The target is a non-specific serine/threonine protein kinase from Mesangiospermae.

Target sequence: MERKATILMNRYELGRMLGQGTFAKVYHARNLASNQSVAIKVIDKEKVLRVGMIEQIKREISIMRLVRHPNVVQLHEVMASKSKIYFAMEYVRGGELFGRVARGRLKEDAARKYFQQLIGAVDFCHSRGVYHRDLKPENLLVDEHGNLKVSDFGLSALKECQKQDGLLHTTLVHF

Starting minibinder: MEKKYKVGSVEIRFKPEEESITLIREDGKEKVEFKIPPEPQEALESLVSSVAKELPESEDAGELLFQLLAAGGEERRRRR

Folding the sequences together gives this model.
């Protein structure tokens, strides 16, 4: 098991885990047909059904598959099994901006570029009717060319599920 | 209504009614204030709030936020 390659839908060879949240795990993967790297986000279907948001998520997915912007992580396709939903997304090689924070000052030109790219991505999503109130440091990625990429646009319903679970957990901790 | 966030030694204040953001570091010795509409403030506040929750004592994260937002303020002033 641990040494065998996992092949998803006869299309992707799963590799190392890139990250993990409450509702999702993210893996590096290789597209077997193109040999290109992608990121695959895996979500338990039952968790989405439990909060009653599956139809809203479907609508957001259909919008985001058509969305193309240089500073937004591209959603390539969505796949499902009986128990899981899989999002095949653009792989951003440079990783998280905040996870690579250097101890020195950021050059003014680089900071200006990142700010412009961030606001450009936000403005673009707003123009498509997607409002981001849930930007997080893990959503800010930098590619190998030094350009900012914002991930998880269009998954607002899933982020609402995380907030609800967090509030419940916080309440239990106070008892 | 003013919302304040602190990451390391950096403080960031959002004032949507005044359409402004104030950045403060070095124990109050360096302040940058610039005008920005309420809508972009919401997105930036979400980011800053999340960083303050996840990395509250990180000087590197605070410095990055300061540099990122200060550069944005300078760009808006130049464009007038």
């Amino acid at each position: 098991m641990e040494r065998k390659a996992t092949i998803l839908m006869n299309r992707y060879e799963l590799g190392r885990m890139l990250g993990q949240g409450t509702f999702a795990k993210v893996y590096h993967a290789r597209n077997l047909a193109s040999n290109q790297s992608v990121a695959i986000k895996v979500i338990d279907k039952e968790k989405v059904l439990r909060v009653g948001m599956i139809e809203q998520i479907k609508r957001e997915i259909s919008i985001m598959r058509l969305v193309r912007h240089p500073n937004v992580v591209q959603l390539h396709e969505v796949m499902a099994s009986k128990s899981k939903i899989y999002f095949a997304m653009e792989y951003v090689r440079g990783g998280e901006l905040f996870g690579r924070v250097a101890r020195g000052r950021l050059k003014e030109d680089a900071a200006r570029k990142y700010f412009q790219q961030l606001i450009g991505a936000v403005d673009f999503c707003h123009s498509r009717g997607v409002y981001h109130r849930d930007l997080k440091p893990e959503n800010l990625l930098v590619d190998e060319h030094g350009n900012l990429k914002v991930s998880d646009f269009g998954l607002s319903a899933l982020k609402e599920c995380q907030k609800q679970d967090g509030l419940l957990h916080t309440t239990l901790v106070h008892f | 209504m003013e919302k304040k966030y602190k990451v390391g030694s950096v403080e960031i204040r959002f004032k949507p009614e005044e359409e402004s953001i104030t950045l403060i570091r070095e124990d109050g010795k360096e302040k940058v204030e610039f005008k920005i509409p309420p809508e972009p403030q919401e997105a930036l506040e979400s980011l800053v709030s999340s960083v303050a929750k996840e990395l509250p004592e990180s000087e590197d994260a605070g410095e990055l936020l300061f540099q990122l937002l200060a550069a944005g303020g300078e760009e808006r002033r130049r464009r007038r």

All structures and effects on binding described here are computed, not measured.

The first candidate changes the binder's L to A at position 68 and L to M at position 69. Predicted affinity falls sharply, so the starting design remains the running best. Both leucines sit in helix 2 against the target's F115, and L68 also meets the target's Y114. Alanine probably leaves these aromatic rings poorly covered, but the candidate cannot be placed reliably on the target, and the two effects cannot be separated.

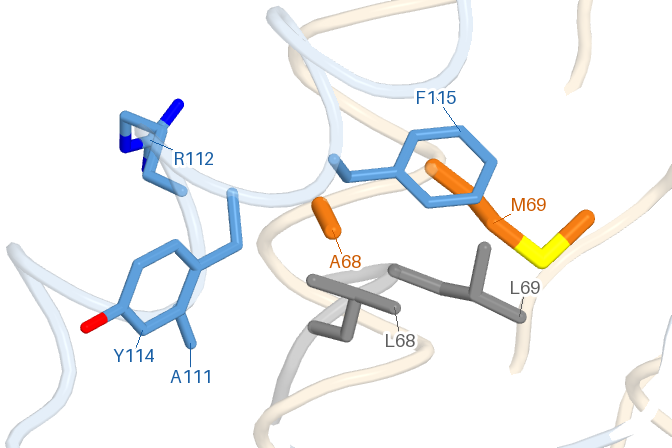
L to A at position 68 and L to M at position 69 near target Y114 and F115, with old side chains gray, new ones orange and target residues blue. Only one of the repeated predictions is pictured each time, with dashes for its possible hydrogen bonds; the text goes by what most predictions agree on, which may be fewer bonds.

Candidate 2 pairs R to K at position 25 with G to I at position 72, and scores far below the running best. The binder's loop residue R25 lies near the target's R105, a pairing of positive charges that lysine does not remove. G72, in helix 2, only grazes the target's F115. Isoleucine may be too bulky there, though no dependable binding mode emerges to confirm it.

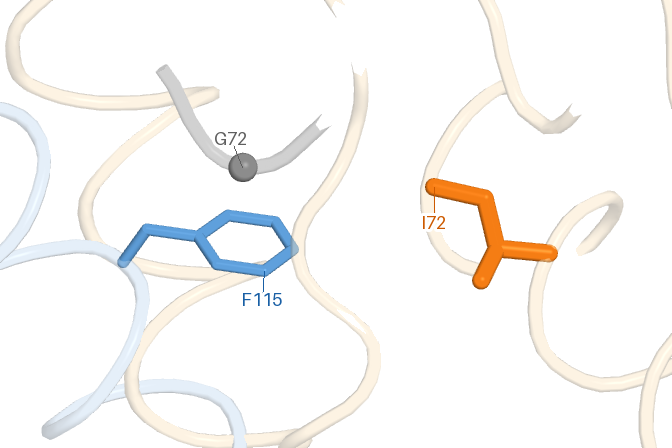
G to I at position 72 beside target F115, overlaid on the earlier design's pose.

With S to I at position 50 and G to Y at position 72, candidate 3 comes out far behind in the prediction. In the running best, S50 of helix 1 rests against the target's K136. Both mutations put large side chains where small ones face the target, so crowding is plausible, but the new contacts are uncertain.

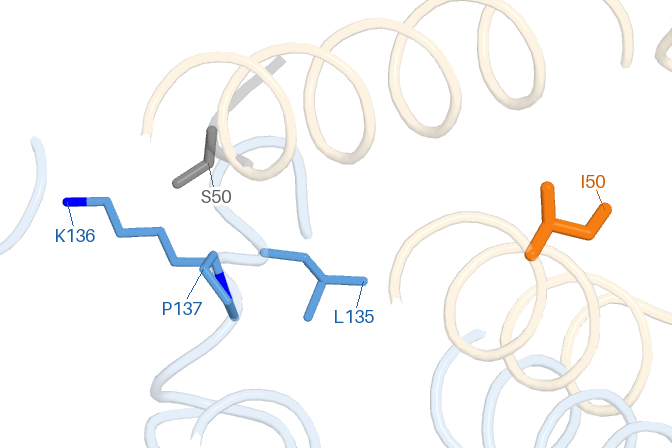
S to I at position 50 near target L135, K136 and P137, overlaid on the earlier design's pose.

Candidate 4 makes L to M at position 65 and L to F at position 68, a pair expected to reduce affinity. These helix 2 leucines cover the target's aromatic residues, L65 meeting F98 and L68 meeting Y114 and F115. The candidate's placement is unsettled, but both replacements are hydrophobic, which suggests that shape matters here as well as nonpolar character.

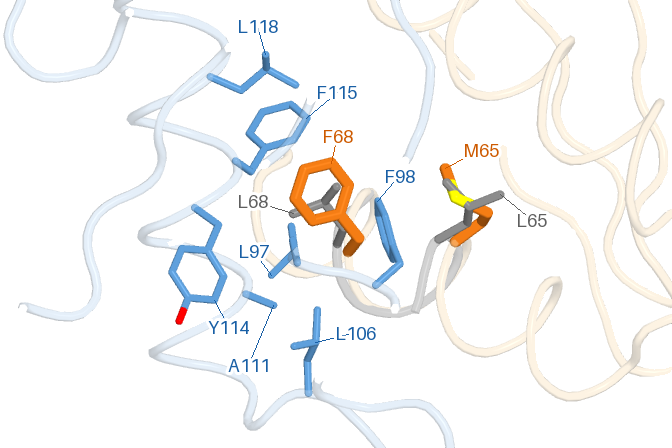
L to M at position 65 and L to F at position 68, with target F98, Y114 and F115.

Candidate 5 has S to A at position 46 and S to T at position 50, and predicted affinity falls steeply. In helix 1 of the running best, S46 hydrogen-bonds to the backbone of the target's loop residues R133, D134 and L135. Alanine has no hydroxyl to make these bonds, while threonine adds a branch beside the target's K136. Either could contribute, and no reliable structure distinguishes them.

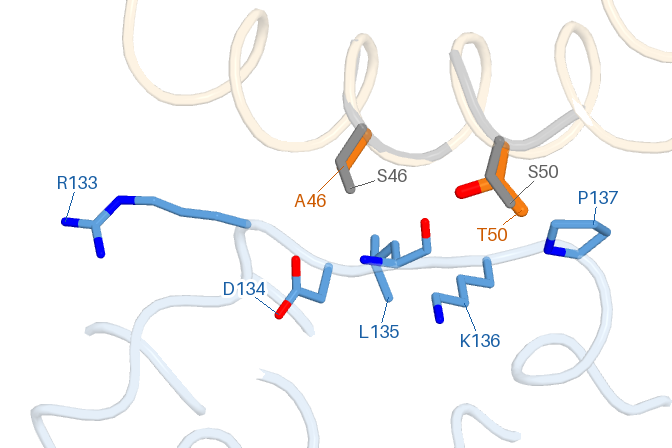
S to A at position 46 and S to T at position 50 along target R133 to P137, overlaid on the earlier design's pose.

A to V at position 43 and L to V at position 68 give candidate 6, which scores below the running best. The binder's A43, in helix 1, touches the target's V122. Valine adds bulk there, shortens the reach from position 68 toward the target's Y114 and F115, and suits helices less well than either original residue. These remain possible causes only, since the modelled complex is uncertain.

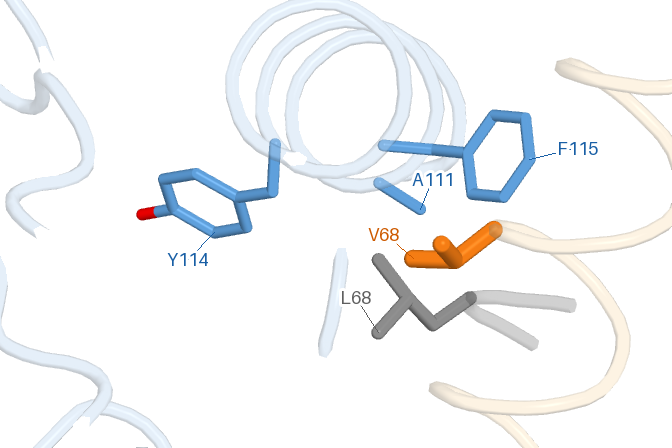
L to V at position 68, with target A111, Y114 and F115.

Candidate 7 combines D to V at position 60 with F to W at position 66, both in helix 2. It comes out behind in the prediction. The binder's D60 lies against the target's V101 and R103, whereas F66 has no consistent partner on the target. Losing a negative charge near an arginine could matter in this design, but the candidate has no trustworthy placement to check.

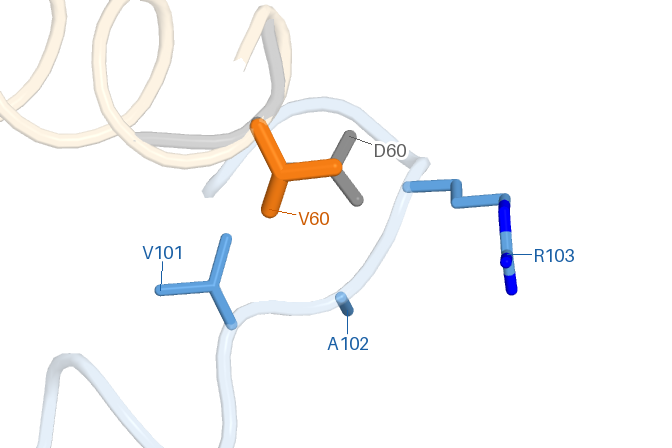
D to V at position 60 near target V101, A102 and R103, overlaid on the earlier design's pose.

Candidate 8 carries D to V at position 60 alone, and scores far below the running best. Again the binder finds no clear position on the target. This time the loss belongs to one mutation, suggesting that the starting interface depends on aspartate beside the target's V101 and R103, or on its ability to stabilize the early part of a helix.

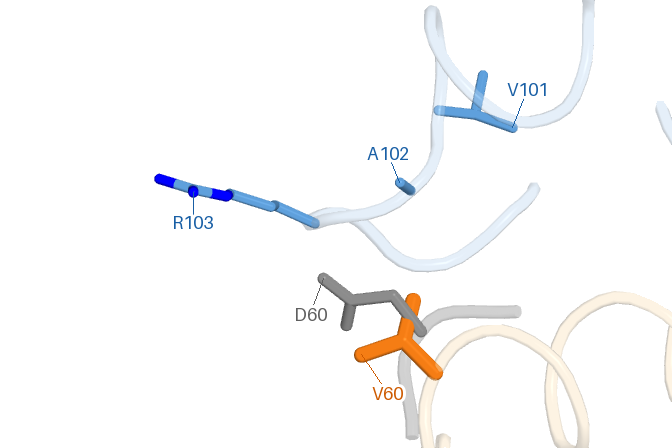
D to V at position 60, with target V101, A102 and R103.

In candidate 9 the mutation is S to Q at position 46, and predicted affinity rises. Like serine, glutamine lies against the target's R133 and hydrogen-bonds to the backbone of D134 and L135. The bond to the R133 backbone disappears, as does the contact between binder Q67 and target R105, so the contacts do not readily explain the gain. The longer amide side chain may reach the loop with better geometry. This candidate becomes the running best.

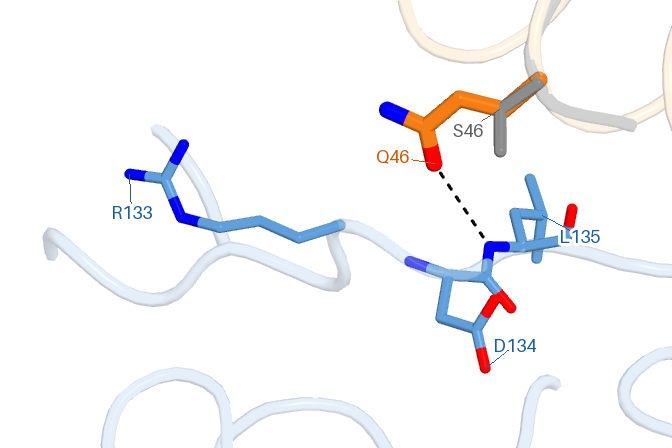
S to Q at position 46, with target R133, D134 and L135.

Candidate 10 adds E to K at position 54 and L to W at position 68. Together they are expected to reduce affinity greatly. In helix 1, K54 replaces a repulsion from the target's E138 with a salt bridge. W68 keeps leucine's target partners A111, Y114 and F115, extends to F98, L118 and L140, and hydrogen-bonds to the A111 backbone. However, binder Q67 loses its packing and backbone hydrogen bond with target L106, and binder A71 leaves target A111. The large ring may wedge helix 2 away, costing more than the new contacts supply.

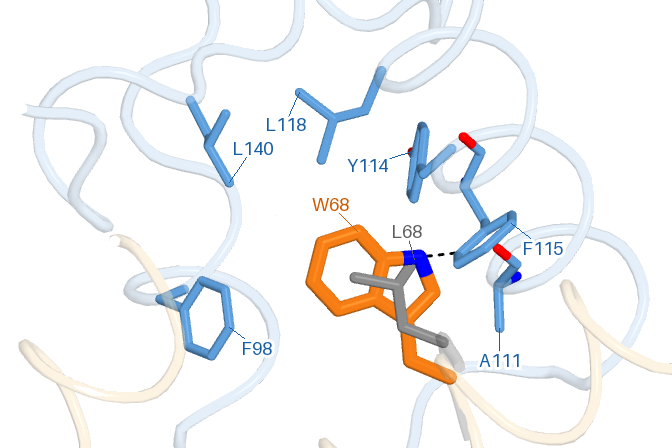
L to W at position 68 among target F98, A111, Y114, F115, L118 and L140.

Candidate 11, with P to Q at position 40 and L to I at position 64, comes out ahead in the prediction. In helix 1, proline only brushes the target's I119 and D123, while glutamine settles against both and hydrogen-bonds to D123. In helix 2, isoleucine keeps contact with the target's F98 and V101 but gives up L106. The new polar contact seems the likelier benefit, although it is not tested alone. Both mutations join Q46 in the running best.

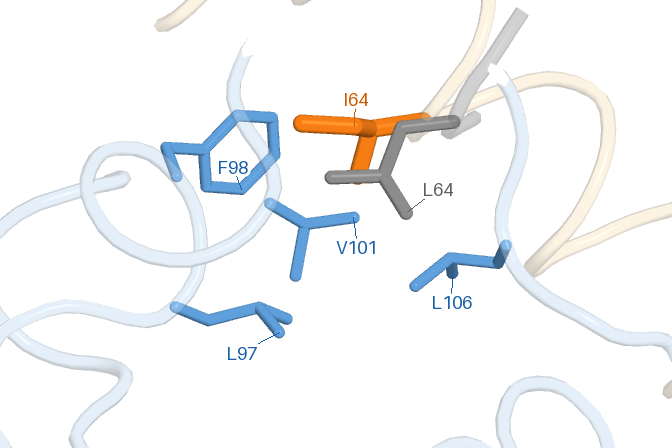
L to I at position 64, with target L97, F98, V101 and L106.

Candidate 12 brings L to F at position 47 and E to K at position 74, and predicted affinity falls a long way. The binder's L47, in helix 1, nestles among the target's L135, K136, P137 and L140, where a rigid ring may not fit. The binder's loop residue E74 forms a salt bridge with target R112, though it also lies near target E108. Reversing its charge would forfeit that bridge. With no reliable model of the complex, either mutation could be responsible.

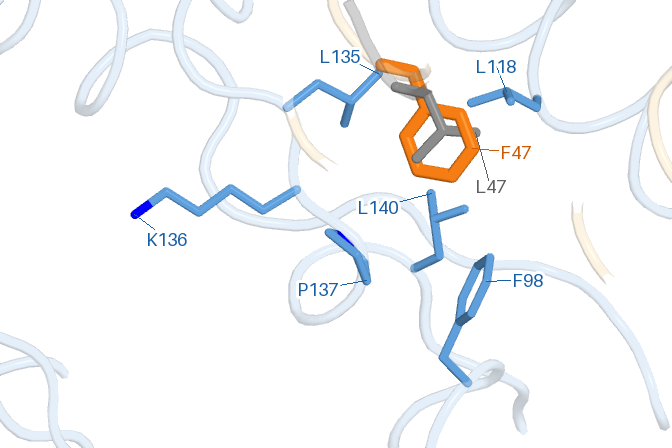
L to F at position 47, with target L135, K136, P137 and L140.

L to H at position 55 and A to H at position 61 make up candidate 13, which scores above the running best. Position 55, in a binder loop, makes no lasting target contact with either side chain. Position 61, in helix 2, meets the target's F98 before and after, and the histidine ring may cover it more fully than a methyl group does. Binder Q46 also gains packing against target L135. Neither histidine can be credited alone, and both are carried forward.

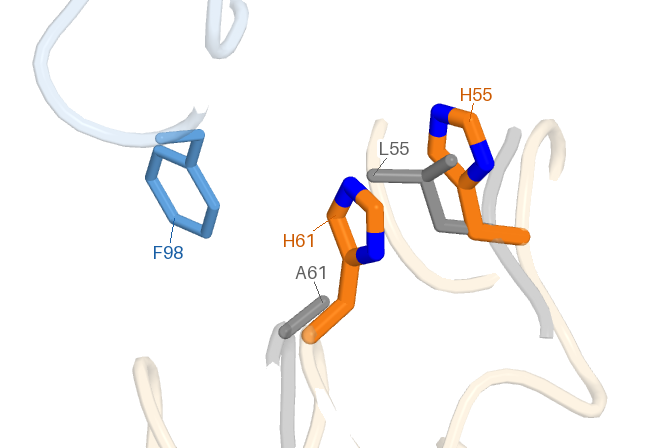
L to H at position 55 and A to H at position 61, with target F98.

Candidate 14 makes I to L at position 64 and L to I at position 69. Predicted affinity is essentially unchanged, and the running best stays. L64 keeps the target's F98 and V101 and trades G104 for L106. I69 retains only a glancing contact with target F115, while binder L47 picks up target F98. These shifts may offset one another, and position 64 appears to accept either isomer.

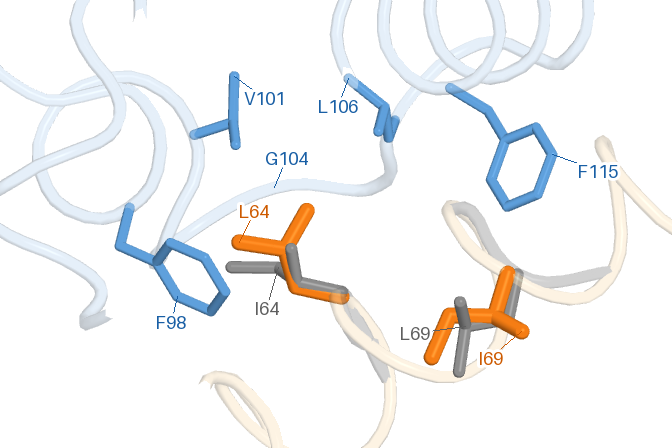
I to L at position 64 and L to I at position 69, with target F98, V101, G104, L106 and F115.

Candidate 15 applies D to V at position 60 to the current running best. It scores about level and is not kept. Aspartate here touches the target's R103 and G104, while valine has no persistent contact. The same mutation is very costly in the starting design, so the intervening changes may have made the binder less dependent on this edge of the interface.

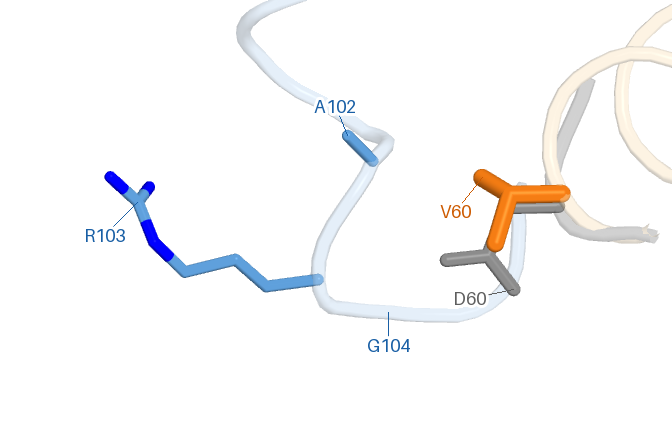
D to V at position 60, with target A102, R103 and G104.

With S to Q at position 50 and E to Y at position 54, candidate 16 comes out roughly even in the prediction, leaving the running best in place. Glutamine rests on the target's K136 just as serine does. Tyrosine removes the negative charge near the target's E138 but finds no stable partner. Position 50 thus seems able to hold a longer polar residue, so size alone is unlikely to explain the earlier losses with isoleucine and threonine.

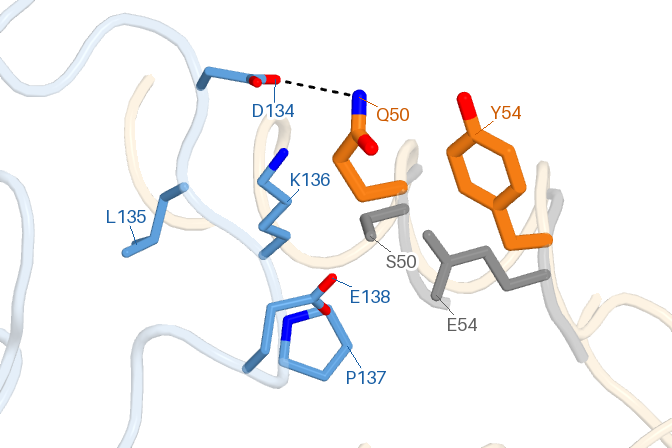
S to Q at position 50 and E to Y at position 54, along target D134 to E138.

Candidate 17 changes L to E at position 65, which is expected to reduce affinity severely. The leucine lies against the target's F98, and with glutamate no convincing complex forms in the model. The probable cause is that a charged group is costly to bury against a nonpolar ring.

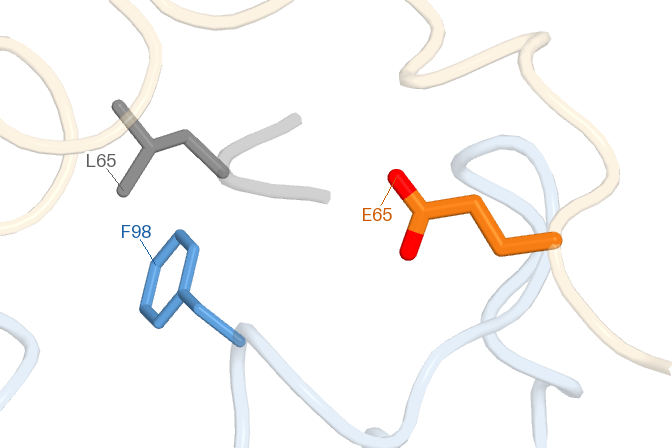
L to E at position 65 beside target F98, overlaid on the earlier design's pose.

The best design overall is candidate 13, with predicted affinity far above that of the start. It carries P to Q at position 40, S to Q at position 46, L to H at position 55, A to H at position 61 and L to I at position 64.

Final sequence: MEKKYKVGSVEIRFKPEEESITLIREDGKEKVEFKIPPEQQEALEQLVSSVAKEHPESEDHGEILFQLLAAGGEERRRRR

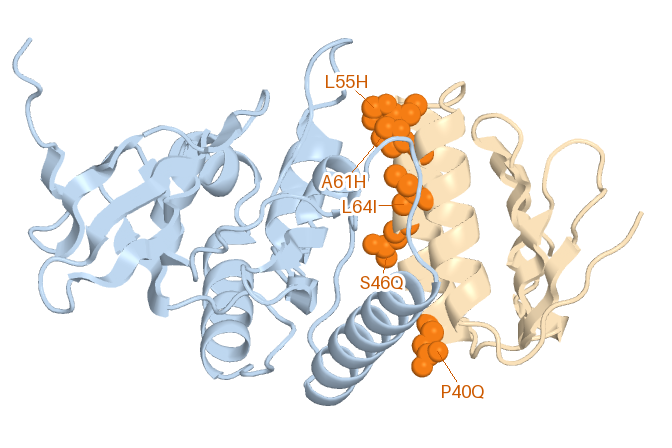
The final complex, with the target pale blue, the binder pale orange and the side chains that differ from the start as orange spheres.

For this target, the predictions favor two helices that present a hydrophobic face bordered by hydrogen bonds. On helix 1, A43 meets target V122, L44 meets target F115 and I119, L47 fits against target L135 to P137 and L140, and V51 spans target F98 and P137. On helix 2, H61, isoleucine or leucine at 64, and L65 surround target F98, while L68 and L69 cover target F115. Three binder glutamines supply polar anchors: Q40 to target D123, Q46 to the backbone of target H132, D134 and L135, and Q67 to the backbone of target L106. Only the predicted gain from Q46 is isolated by a single mutation.

The predictions disfavor glutamate at binder position 65. Paired mutations also argue, less directly, against replacing L68 with smaller or aromatic residues, placing phenylalanine at 47, using beta-branched residues at 50, or enlarging G72. Removing the like charge at 54 brings no predicted gain in the pairs tried, and aspartate is the safer choice at 60, where tolerance for valine depends on the rest of the binder.